# Mutations in an antibody Fv designed against human PPT2

The target is human lysosomal thioesterase PPT2, whose residues carry no prefix: SYKPVIVVHGLFDSSYSFRHLLEYINETHPGTVVTVLDLFDGRESLRPLWEQVQGFREAVVPIMAKAPQGVHLICYSQGGLVCRALLSVMDDHNVDSFISLSSPQMGQYGDTDYLKWLFPTSMRSNLYRICYSPWGQEFSICNYWHDPHHDDLYLNASSFLALINGERDHPNATVWRKNFLRVGHLVLIGGPDDGVITPWQSSFFGFYDANETVLEMEEQLVYLRDSFGLKTLLARGAIVRCPMAGISHTAWHSNRTLYETCIEPWLS

The starting Fv, numbered sequentially along its heavy (H:) and light (L:) chains, is: VH: QVQLVQSGAEVKKPGSSVKVSCKASGGTFSSYAISWVRQAPGQGLEYLGWIIPIFGTANYNEKFKGRVTITADKSTSTAYMELSSLRSEDTAVYYCARVGYDSRGYEPFDYWGQGTMVTVSS VL: DVVMTQSPLSLPVTLGQPASISCRSSQSLVYSDGNTYLYWFQQRPGQSPRRLIYKVSNRDSGVPDRFSGSGSGTDFTLKISRVEAEDVGVYYCMQGTHWPYTFGQGTKLEIK

The predicted pose of the binder on its target:
Amino acid sequence: SYKPVIVVHGLFDSSYSFRHLLEYINETHPGTVVTVLDLFDGRESLRPLWEQVQGFREAVVPIMAKAPQGVHLICYSQGGLVCRALLSVMDDHNVDSFISLSSPQMGQYGDTDYLKWLFPTSMRSNLYRICYSPWGQEFSICNYWHDPHHDDLYLNASSFLALINGERDHPNATVWRKNFLRVGHLVLIGGPDDGVITPWQSSFFGFYDANETVLEMEEQLVYLRDSFGLKTLLARGAIVRCPMAGISHTAWHSNRTLYETCIEPWLS
Amino acid sequence: QVQLVQSGAEVKKPGSSVKVSCKASGGTFSSYAISWVRQAPGQGLEYLGWIIPIFGTANYNEKFKGRVTITADKSTSTAYMELSSLRSEDTAVYYCARVGYDSRGYEPFDYWGQGTMVTVSS
Amino acid sequence: DVVMTQSPLSLPVTLGQPASISCRSSQSLVYSDGNTYLYWFQQRPGQSPRRLIYKVSNRDSGVPDRFSGSGSGTDFTLKISRVEAEDVGVYYCMQGTHWPYTFGQGTKLEIK
Repeated sequence: SYKPVIVVHGLFDSSYSFRHLLEYINETHPGTVVTVLDLFDGRESLRPLWEQVQGFREAVVPIMAKAPQGVHLICYSQGGLVCRALLSVMDDHNVDSFISLSSPQMGQYGDTDYLKWLFPTSMRSNLYRICYSPWGQEFSICNYWHDPHHDDLYLNASSFLALINGERDHPNATVWRKNFLRVGHLVLIGGPDDGVITPWQSSFFGFYDANETVLEMEEQLVYLRDSFGLKTLLARGAIVRCPMAGISHTAWHSNRTLYETCIEPWLS
Repeated sequence: QVQLVQSGAEVKKPGSSVKVSCKASGGTFSSYAISWVRQAPGQGLEYLGWIIPIFGTANYNEKFKGRVTITADKSTSTAYMELSSLRSEDTAVYYCARVGYDSRGYEPFDYWGQGTMVTVSS
Repeated sequence: DVVMTQSPLSLPVTLGQPASISCRSSQSLVYSDGNTYLYWFQQRPGQSPRRLIYKVSNRDSGVPDRFSGSGSGTDFTLKISRVEAEDVGVYYCMQGTHWPYTFGQGTKLEIK
């Protein structure tokens, strides 16, 4: 039989969004137990990411306990950050495939769907003013907001992303790296037509430099220093990159070709 | 010039609810937090919670969670605080105050509303 | 919750003389960004609170230079170099580092 699959949704999302993904899994892997976690739905997805990690940890423990052979994670958008932190804080996780579905892994410097109606260009240049403060860090978007023009504020104020990336010292960093490295495969999915994740290469651990030129994963300090295990995983052959053009942000979990190409092979 | 104007005084019975408004003018409403603070007669200040209107979700002091709801209407630049299941000890002046930075150098808590007296009579 | 303790709670002062108000927090107020989110407010009788000092020592626009703030970590002080009649009121410190944000008890400044 197939390993159970756990699905973690993104910002302003709910379990219903994954109905097509569930259909695809059932067709190709009949009998697979798929659990779409129904936590922090809608506006609750704005809760601090560490609070979400705690809640999702509590939900996944019994699922993992019932599946000693392992489980797979499919984590969408903001959910991919929750999942990566989860893999870092759990010393007893049994995740084989961590499938990151268009997630802002190196941060976000652009509008989410929620912000598009607020004159997006002027807002992205100003969000640092509230995000890099204790008030702003109480909201999930600010936990991974990464303004390349205020990188020193990001490094000092981020309560989540700078910590799980090892960009700021933390007493648990060594343990978090060890735990994350227990994953069997890291499957990175995203593409240039996403329209929300900015830069879209954040889904592949790329990000802007101060001139808004994208540096790829292998050019990032966190990779070069192997801060949380990316270099080690790549050297093991455990990182799978699956870019796909032509898919908008809300369509990643409802595109059959994307599923068959990028997800299906990793659901053993 | 930033200005915060609150709704008028209210007299309420125990067990009812009150909704206080805070209208902001001047500055950029969406890029600030609006905080709610109360002061019982002859007492100090107590923080209720706050909202960043662009995100539309509030943070509450645990003491009041379940009884307080803080919202914002970006189209009217107005924040609201609603307190339910009122008790006599909820009698206080309720203030809104601005929190955040802008391009003109303003700092947190730089503007307070005039206060709204809420009296809960037994 | 972080406890903010002010001293004294009542401060009678002769006009023209200095005044000093102490505020102590139960935890460090230094945030991960290196800033210390400690504020001082003045509430004159019958009025809303008014910010005097933000982030320990920065005087707000329109606040007279006789007001100054100092301190670090857990210990903070508001000083008035020469008290004037208009300074009568209650002074509060507040921390904005640790949610929920909390105020000191207040220090009532009165003219002798």

All structures and all effects on binding described here are computed by a model, not measured.

## 1. H:W50Y and L:H98Y

The first round combines H:W50Y with L:H98Y, and the calculation strongly favors the pair. In CDR-H2, H:W50 lies against W135, E138 and F139. The smaller tyrosine gives up E138, keeps both aromatic neighbors and adds a hydrogen bond to the backbone of W135. A ring tipped with a hydroxyl plausibly suits this mixture of nonpolar surface and accessible backbone. L:M94 also reaches W135. Position L:98, in CDR-L3, has no lasting target contact before or after, although neither mutation is tested alone. The double mutant becomes the parent, the design on which further mutations are made.

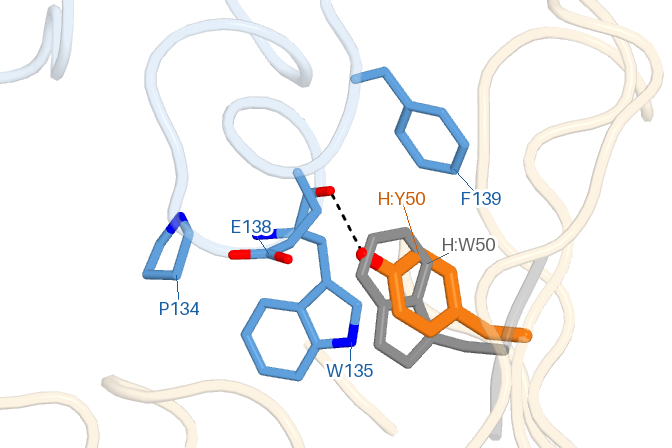
H:W50Y beside P134, W135, E138 and F139, with the old side chain gray, the new one orange and target residues blue. The close-ups each come from a single predicted structure, whose polar contacts are dashed; only those that persist from model to model count as bonds in the text.

## 2. H:R104Y, L:Y98H and L:W99T

With H:R104Y, L:Y98H and L:W99T, the Fv is expected to be a weaker binder than the parent. In CDR-H3, H:Y104 reaches L153 where arginine has no steady partner, while L:98 stays out of contact. In CDR-L3, threonine only grazes E138, which the broad ring of L:W99 rests against. W135 also loses its hydrogen bond with H:Y47 and its contacts with H:V99 and L:M94. These losses may outweigh the new heavy-chain contacts with L118 and I130.

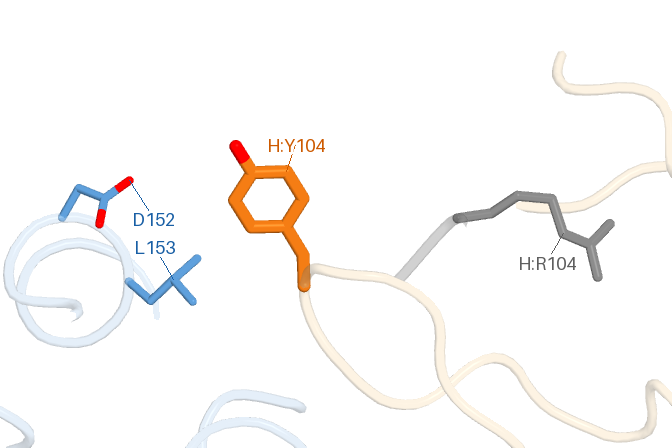
H:R104Y near D152 and L153, with the old binder superimposed on the new pose.

## 3. H:S31Y and L:Y98H

Pairing H:S31Y with L:Y98H leaves predicted binding about unchanged, and the parent stays. In CDR-H1, H:S31 just brushes M123 and I130, whereas tyrosine settles against M123 and N126. L:98 again makes no stable contact. Covering more target surface brings no evident benefit in this combination.

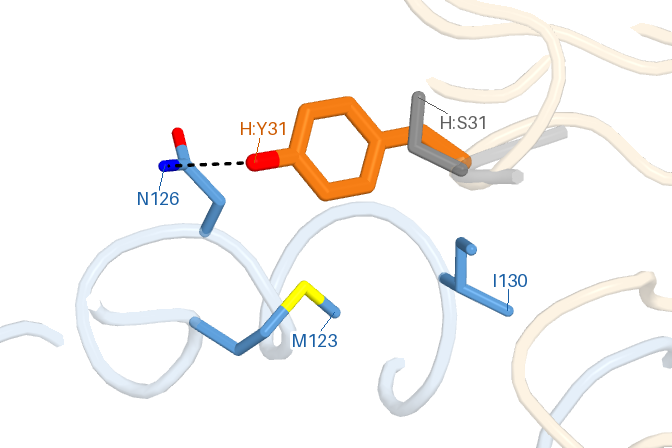
H:S31Y with M123, N126 and I130.

## 4. H:A33V, H:R104Y and L:Y98H

The combination of H:A33V, H:R104Y and L:Y98H is disfavored by the calculation. Valine extends from CDR-H1 to W135, which alanine does not consistently reach, and the other two positions stay clear of the target. H:F55 gains F119 and H:Y106 gains R129, but the backbone hydrogen bond from H:F55 to R43 disappears, as does the contact of L:Y101 with P134. A branched side chain beside W135 may shift the surrounding loops.

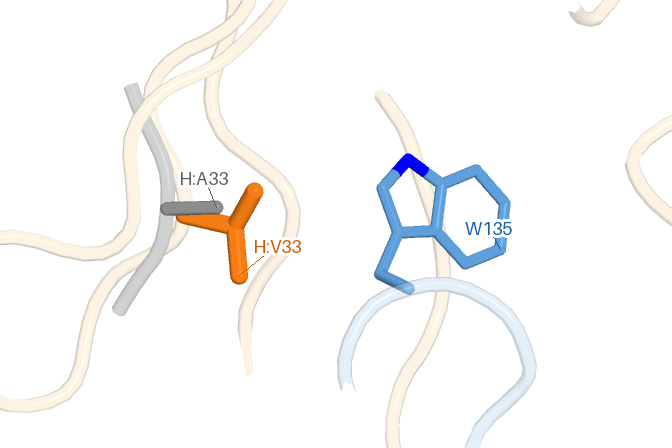
H:A33V next to W135.

## 5. L:Y98Q and L:Y101F

Two CDR-L3 mutations, L:Y98Q and L:Y101F, give what is expected to be a stronger binder. L:Y101 lies against P134 and W135 and hydrogen-bonds to their backbone. Phenylalanine retains the ring contacts without the hydroxyl, suggesting that nonpolar fit matters more here than those bonds. L:Q98 has no regular target partner. Farther away, H:I54 gains L118 and the framework residue H:K74 bonds to the backbone of W117. Both mutations pass into the parent.

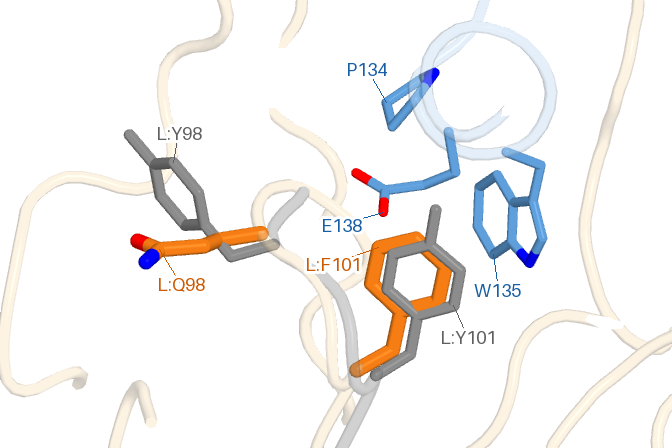
L:Y101F and L:Y98Q with P134, W135 and E138.

## 6. H:N59Y, H:Y101L and L:Y31S

This round introduces H:N59Y, H:Y101L and L:Y31S, and is strongly disfavored. In CDR-H2, H:Y59 preserves the asparagine's hydrogen bond to E138 and spreads onto R47 and P48. In CDR-H3, H:L101 still meets R129. The clearest local loss is in CDR-L1, where serine cannot replace the ring of L:Y31 against P134. Aromatic rings stack well on proline, so this may be costly, but CDR-H2 also loses hydrophobic contacts with L118, L127 and I130.

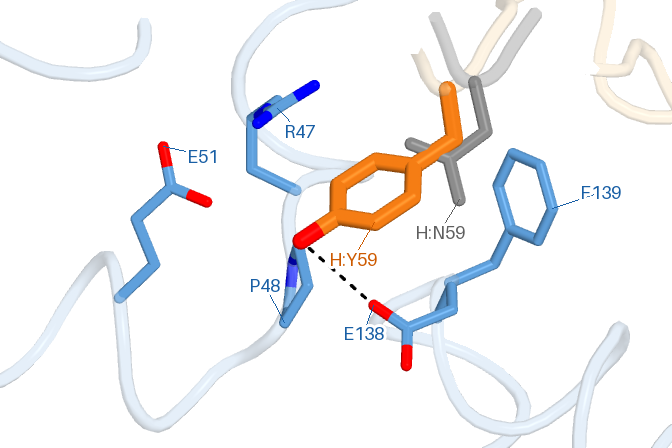
H:N59Y among R47, P48, E51, E138 and F139.

## 7. H:V99G, H:R104Y and L:W99F

Together, H:V99G, H:R104Y and L:W99F are expected to weaken binding. Glycine removes a CDR-H3 side chain that touches W135, H:104 remains unengaged, and L:F99 meets E138 with a smaller ring. Although H:A33 now reaches W135 and both H:T28 and H:S30 reach F119, the H:Y47 hydrogen bond to W135 is lost, along with CDR-H2 contacts to L118 and L127. That bond also disappears in round 2, so L:W99 may help to maintain it.

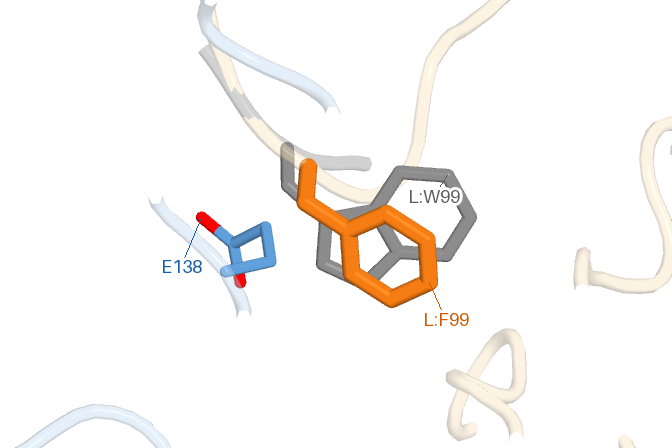
L:W99F beside E138.

## 8. H:Y50W, H:I54V and L:S32W

The variant carrying H:Y50W, H:I54V and L:S32W is expected to be a much weaker binder. In the parent, the hydroxyls of H:Y50 and L:S32 bond to the backbones of W135 and N156, respectively, and H:I54 in CDR-H2 touches L118 and M123. The mutations remove both hydroxyls, trim the isoleucine and add bulk to CDR-L1. The model cannot place this Fv reliably on PPT2, so its new contacts are unknown.

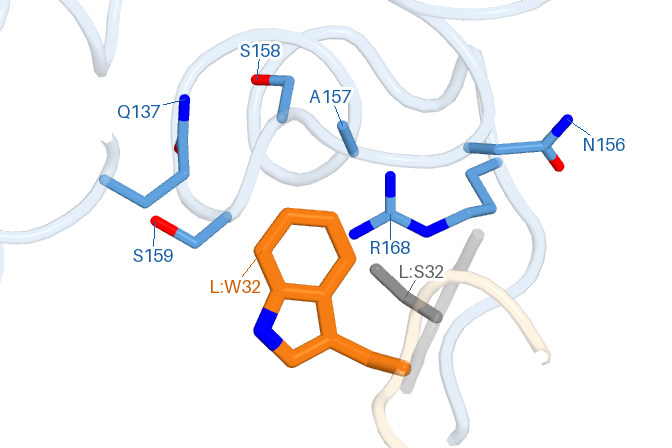
L:S32W with Q137, N156, A157, S158, S159 and R168.

## 9. H:A58T, L:Q98H and L:F101Y

When H:A58T joins the reversions L:Q98H and L:F101Y, the calculation heavily disfavors the result. In the parent, H:A58 of CDR-H2 skims F139, L:Q98 is free of the target and L:F101 rests on P134 and W135. No dependable binding geometry emerges for the variant, so contacts cannot explain the decline.

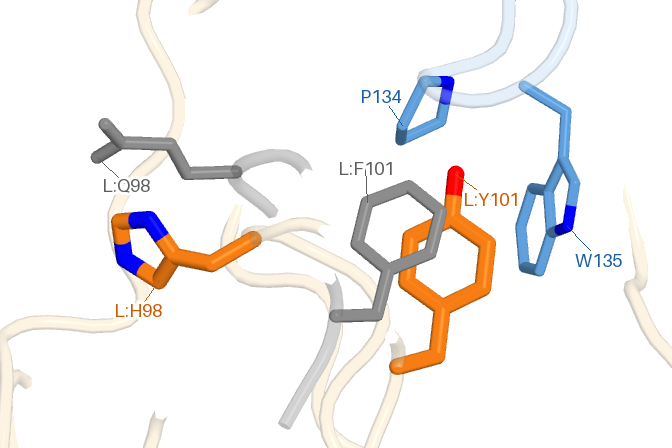
L:F101Y and L:Q98H with P134 and W135.

## 10. L:Q98H, L:W99Y and L:F101W

Changing CDR-L3 by L:Q98H, L:W99Y and L:F101W makes expected binding far weaker. L:98 remains detached and L:Y99 keeps the contact with E138, but L:W101 holds only W135, letting go of P134. Its larger ring may fit this site poorly. H:A33 and H:S35 gain contact with W135, yet the hydrogen bonds from H:Y47 to W135 and from the H:F55 backbone to R43 are lost.

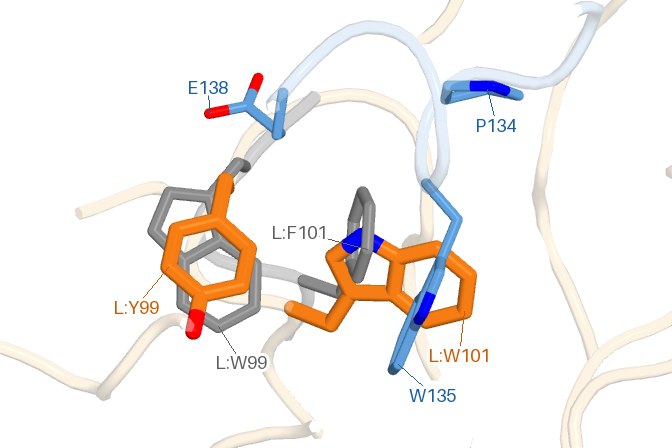
L:F101W and L:W99Y near P134, W135 and E138.

## 11. H:E62D, H:V99G and H:R104Y

The set H:E62D, H:V99G and H:R104Y is slightly favored by the calculation and enters the parent. Neither framework position H:62 nor H:104 engages the target. Glycine again gives up W135, but L:Y39 now touches that residue and H:Y101 gains I130, while the contacts gained in round 5 lapse. Round 7 makes the same CDR-H3 mutations in the same parent, so the different outcome could reflect keeping L:W99, adding H:D62, or both.

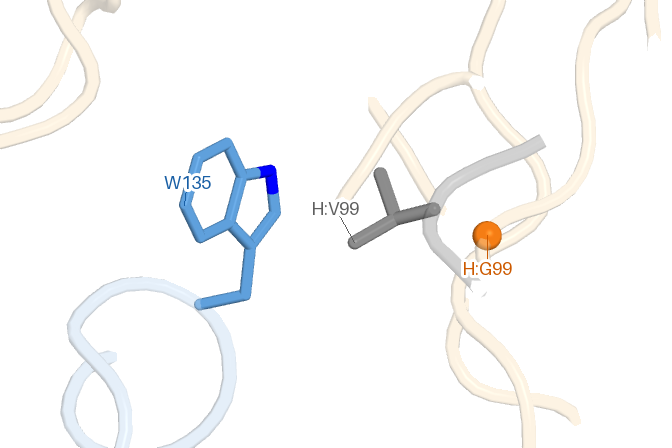
H:V99G beside W135.

## 12. H:A58T and H:D62E

H:A58T with the reversion H:D62E yields a much weaker predicted binder. Threonine, like alanine, scarcely reaches F139, and H:62 stays away from the target, so local contacts do not account for the drop. Elsewhere, despite some gains, H:F55 leaves I141, H:N59 no longer lies against E138, and L:S32 loses its bond to N156. Both variants containing H:A58T fare very poorly, although neither isolates it.

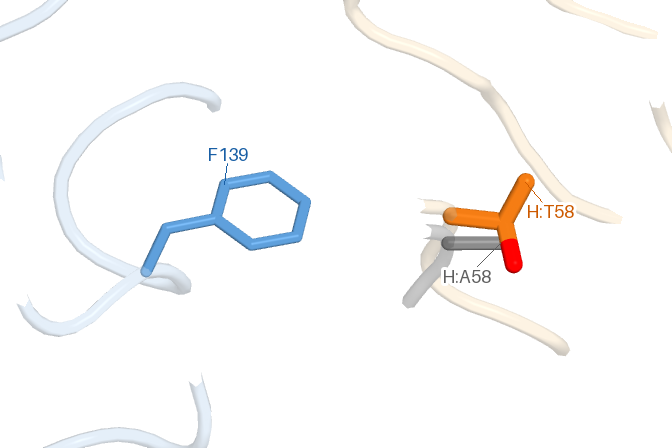
H:A58T next to F139.

## 13. H:S31D

The single mutation H:S31D is slightly favored and is carried forward. Where serine makes only glancing contact with M123 and I130, aspartate rests against M123 and forms a salt bridge with R129. Tyrosine also reaches M123 in round 3 without evident gain, so the complementary charge is the likelier source of the benefit.

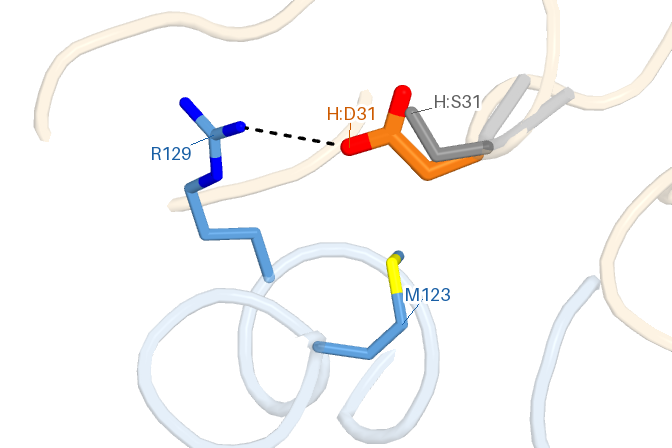
H:S31D with M123 and R129.

## 14. H:N59E and H:Y106E

Two glutamates, H:N59E and H:Y106E, are sharply disfavored by the calculation. Neutral H:N59 hydrogen-bonds to both R47 and E138. Glutamate forms a salt bridge with R47 but brings its negative charge close to that of E138. In CDR-H3, H:Y106 covers I130, S133 and W135, none of which glutamate retains. The H:D31 salt bridge also breaks. Repulsion and lost aromatic contact probably both contribute.

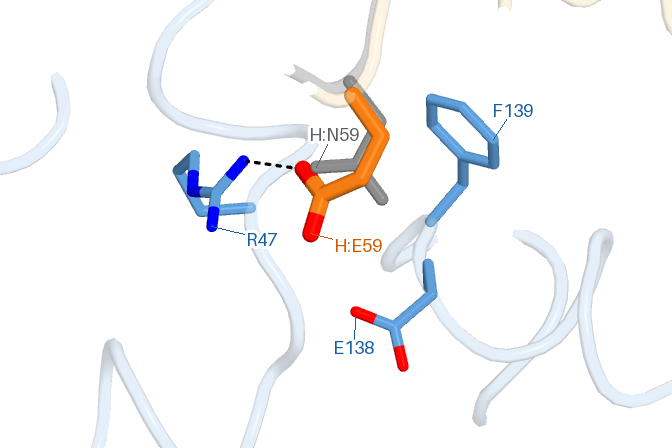
H:N59E with R47, E138 and F139.

## 15. L:S32H

On its own, L:S32H is neither clearly favored nor disfavored, and the parent is retained. Serine here sits at the fringe of N156, A157 and R168. Histidine bonds to the backbone of A157 and lies against A157, S159 and R168. Meanwhile, heavy-chain contacts around L118, F119 and P120 are exchanged, possibly offsetting any local gain.

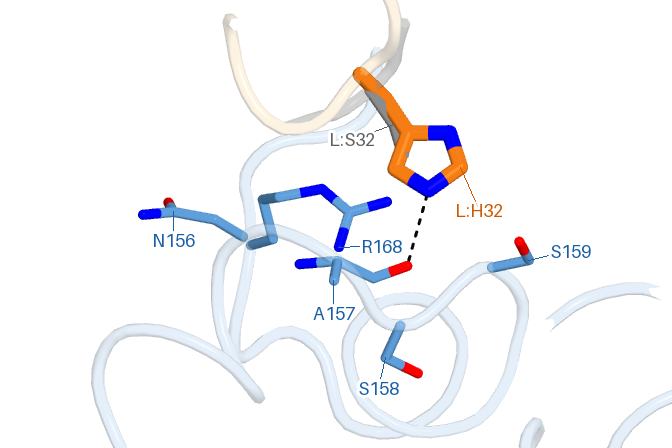
L:S32H among N156, A157, S158, S159 and R168.

## The resulting design and what the predictions favor

The best design is that of round 13, which is expected to be a much stronger binder than the starting Fv. It carries H:S31D, H:W50Y, H:E62D, H:V99G, H:R104Y, L:H98Q and L:Y101F.

Its sequence is: VH: QVQLVQSGAEVKKPGSSVKVSCKASGGTFSDYAISWVRQAPGQGLEYLGYIIPIFGTANYNDKFKGRVTITADKSTSTAYMELSSLRSEDTAVYYCARGGYDSYGYEPFDYWGQGTMVTVSS VL: DVVMTQSPLSLPVTLGQPASISCRSSQSLVYSDGNTYLYWFQQRPGQSPRRLIYKVSNRDSGVPDRFSGSGSGTDFTLKISRVEAEDVGVYYCMQGTQWPFTFGQGTKLEIK

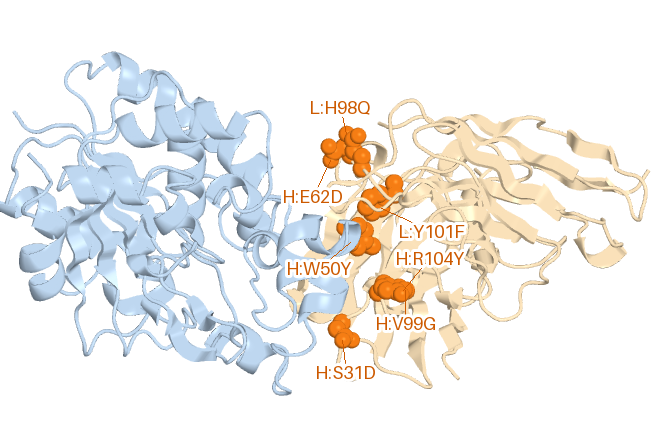
The whole final complex, with the target pale blue, the binder pale orange and side chains that differ from the start as orange spheres.

The predictions favor a largely aromatic enclosure for P134 and W135. H:Y47 and H:Y50 supply hydrogen bonds to W135, while L:F101, L:Y31, L:Y37, L:Y39 and H:Y106 supply ring surfaces. Alongside, the hydrophobic H:I52, H:I54 and H:F55 cover a patch that includes M123, L127, I130 and F139, and L:D33 holds the backbone of N156. Near the target's charges, the preferred design has an acid at H:31 facing R129, a neutral amide at H:59 between R47 and E138, and tryptophan at L:99 against E138.

The evidence on what to avoid comes from combined mutations and is therefore less specific. The calculation disfavors variants that shrink L:W99, enlarge L:F101, remove the rings of L:Y31 or H:Y106, place an acid at H:59, or put branched side chains at H:33 or H:58. Additional contacts from tyrosine at H:31 or histidine at L:32 bring no clear predicted gain.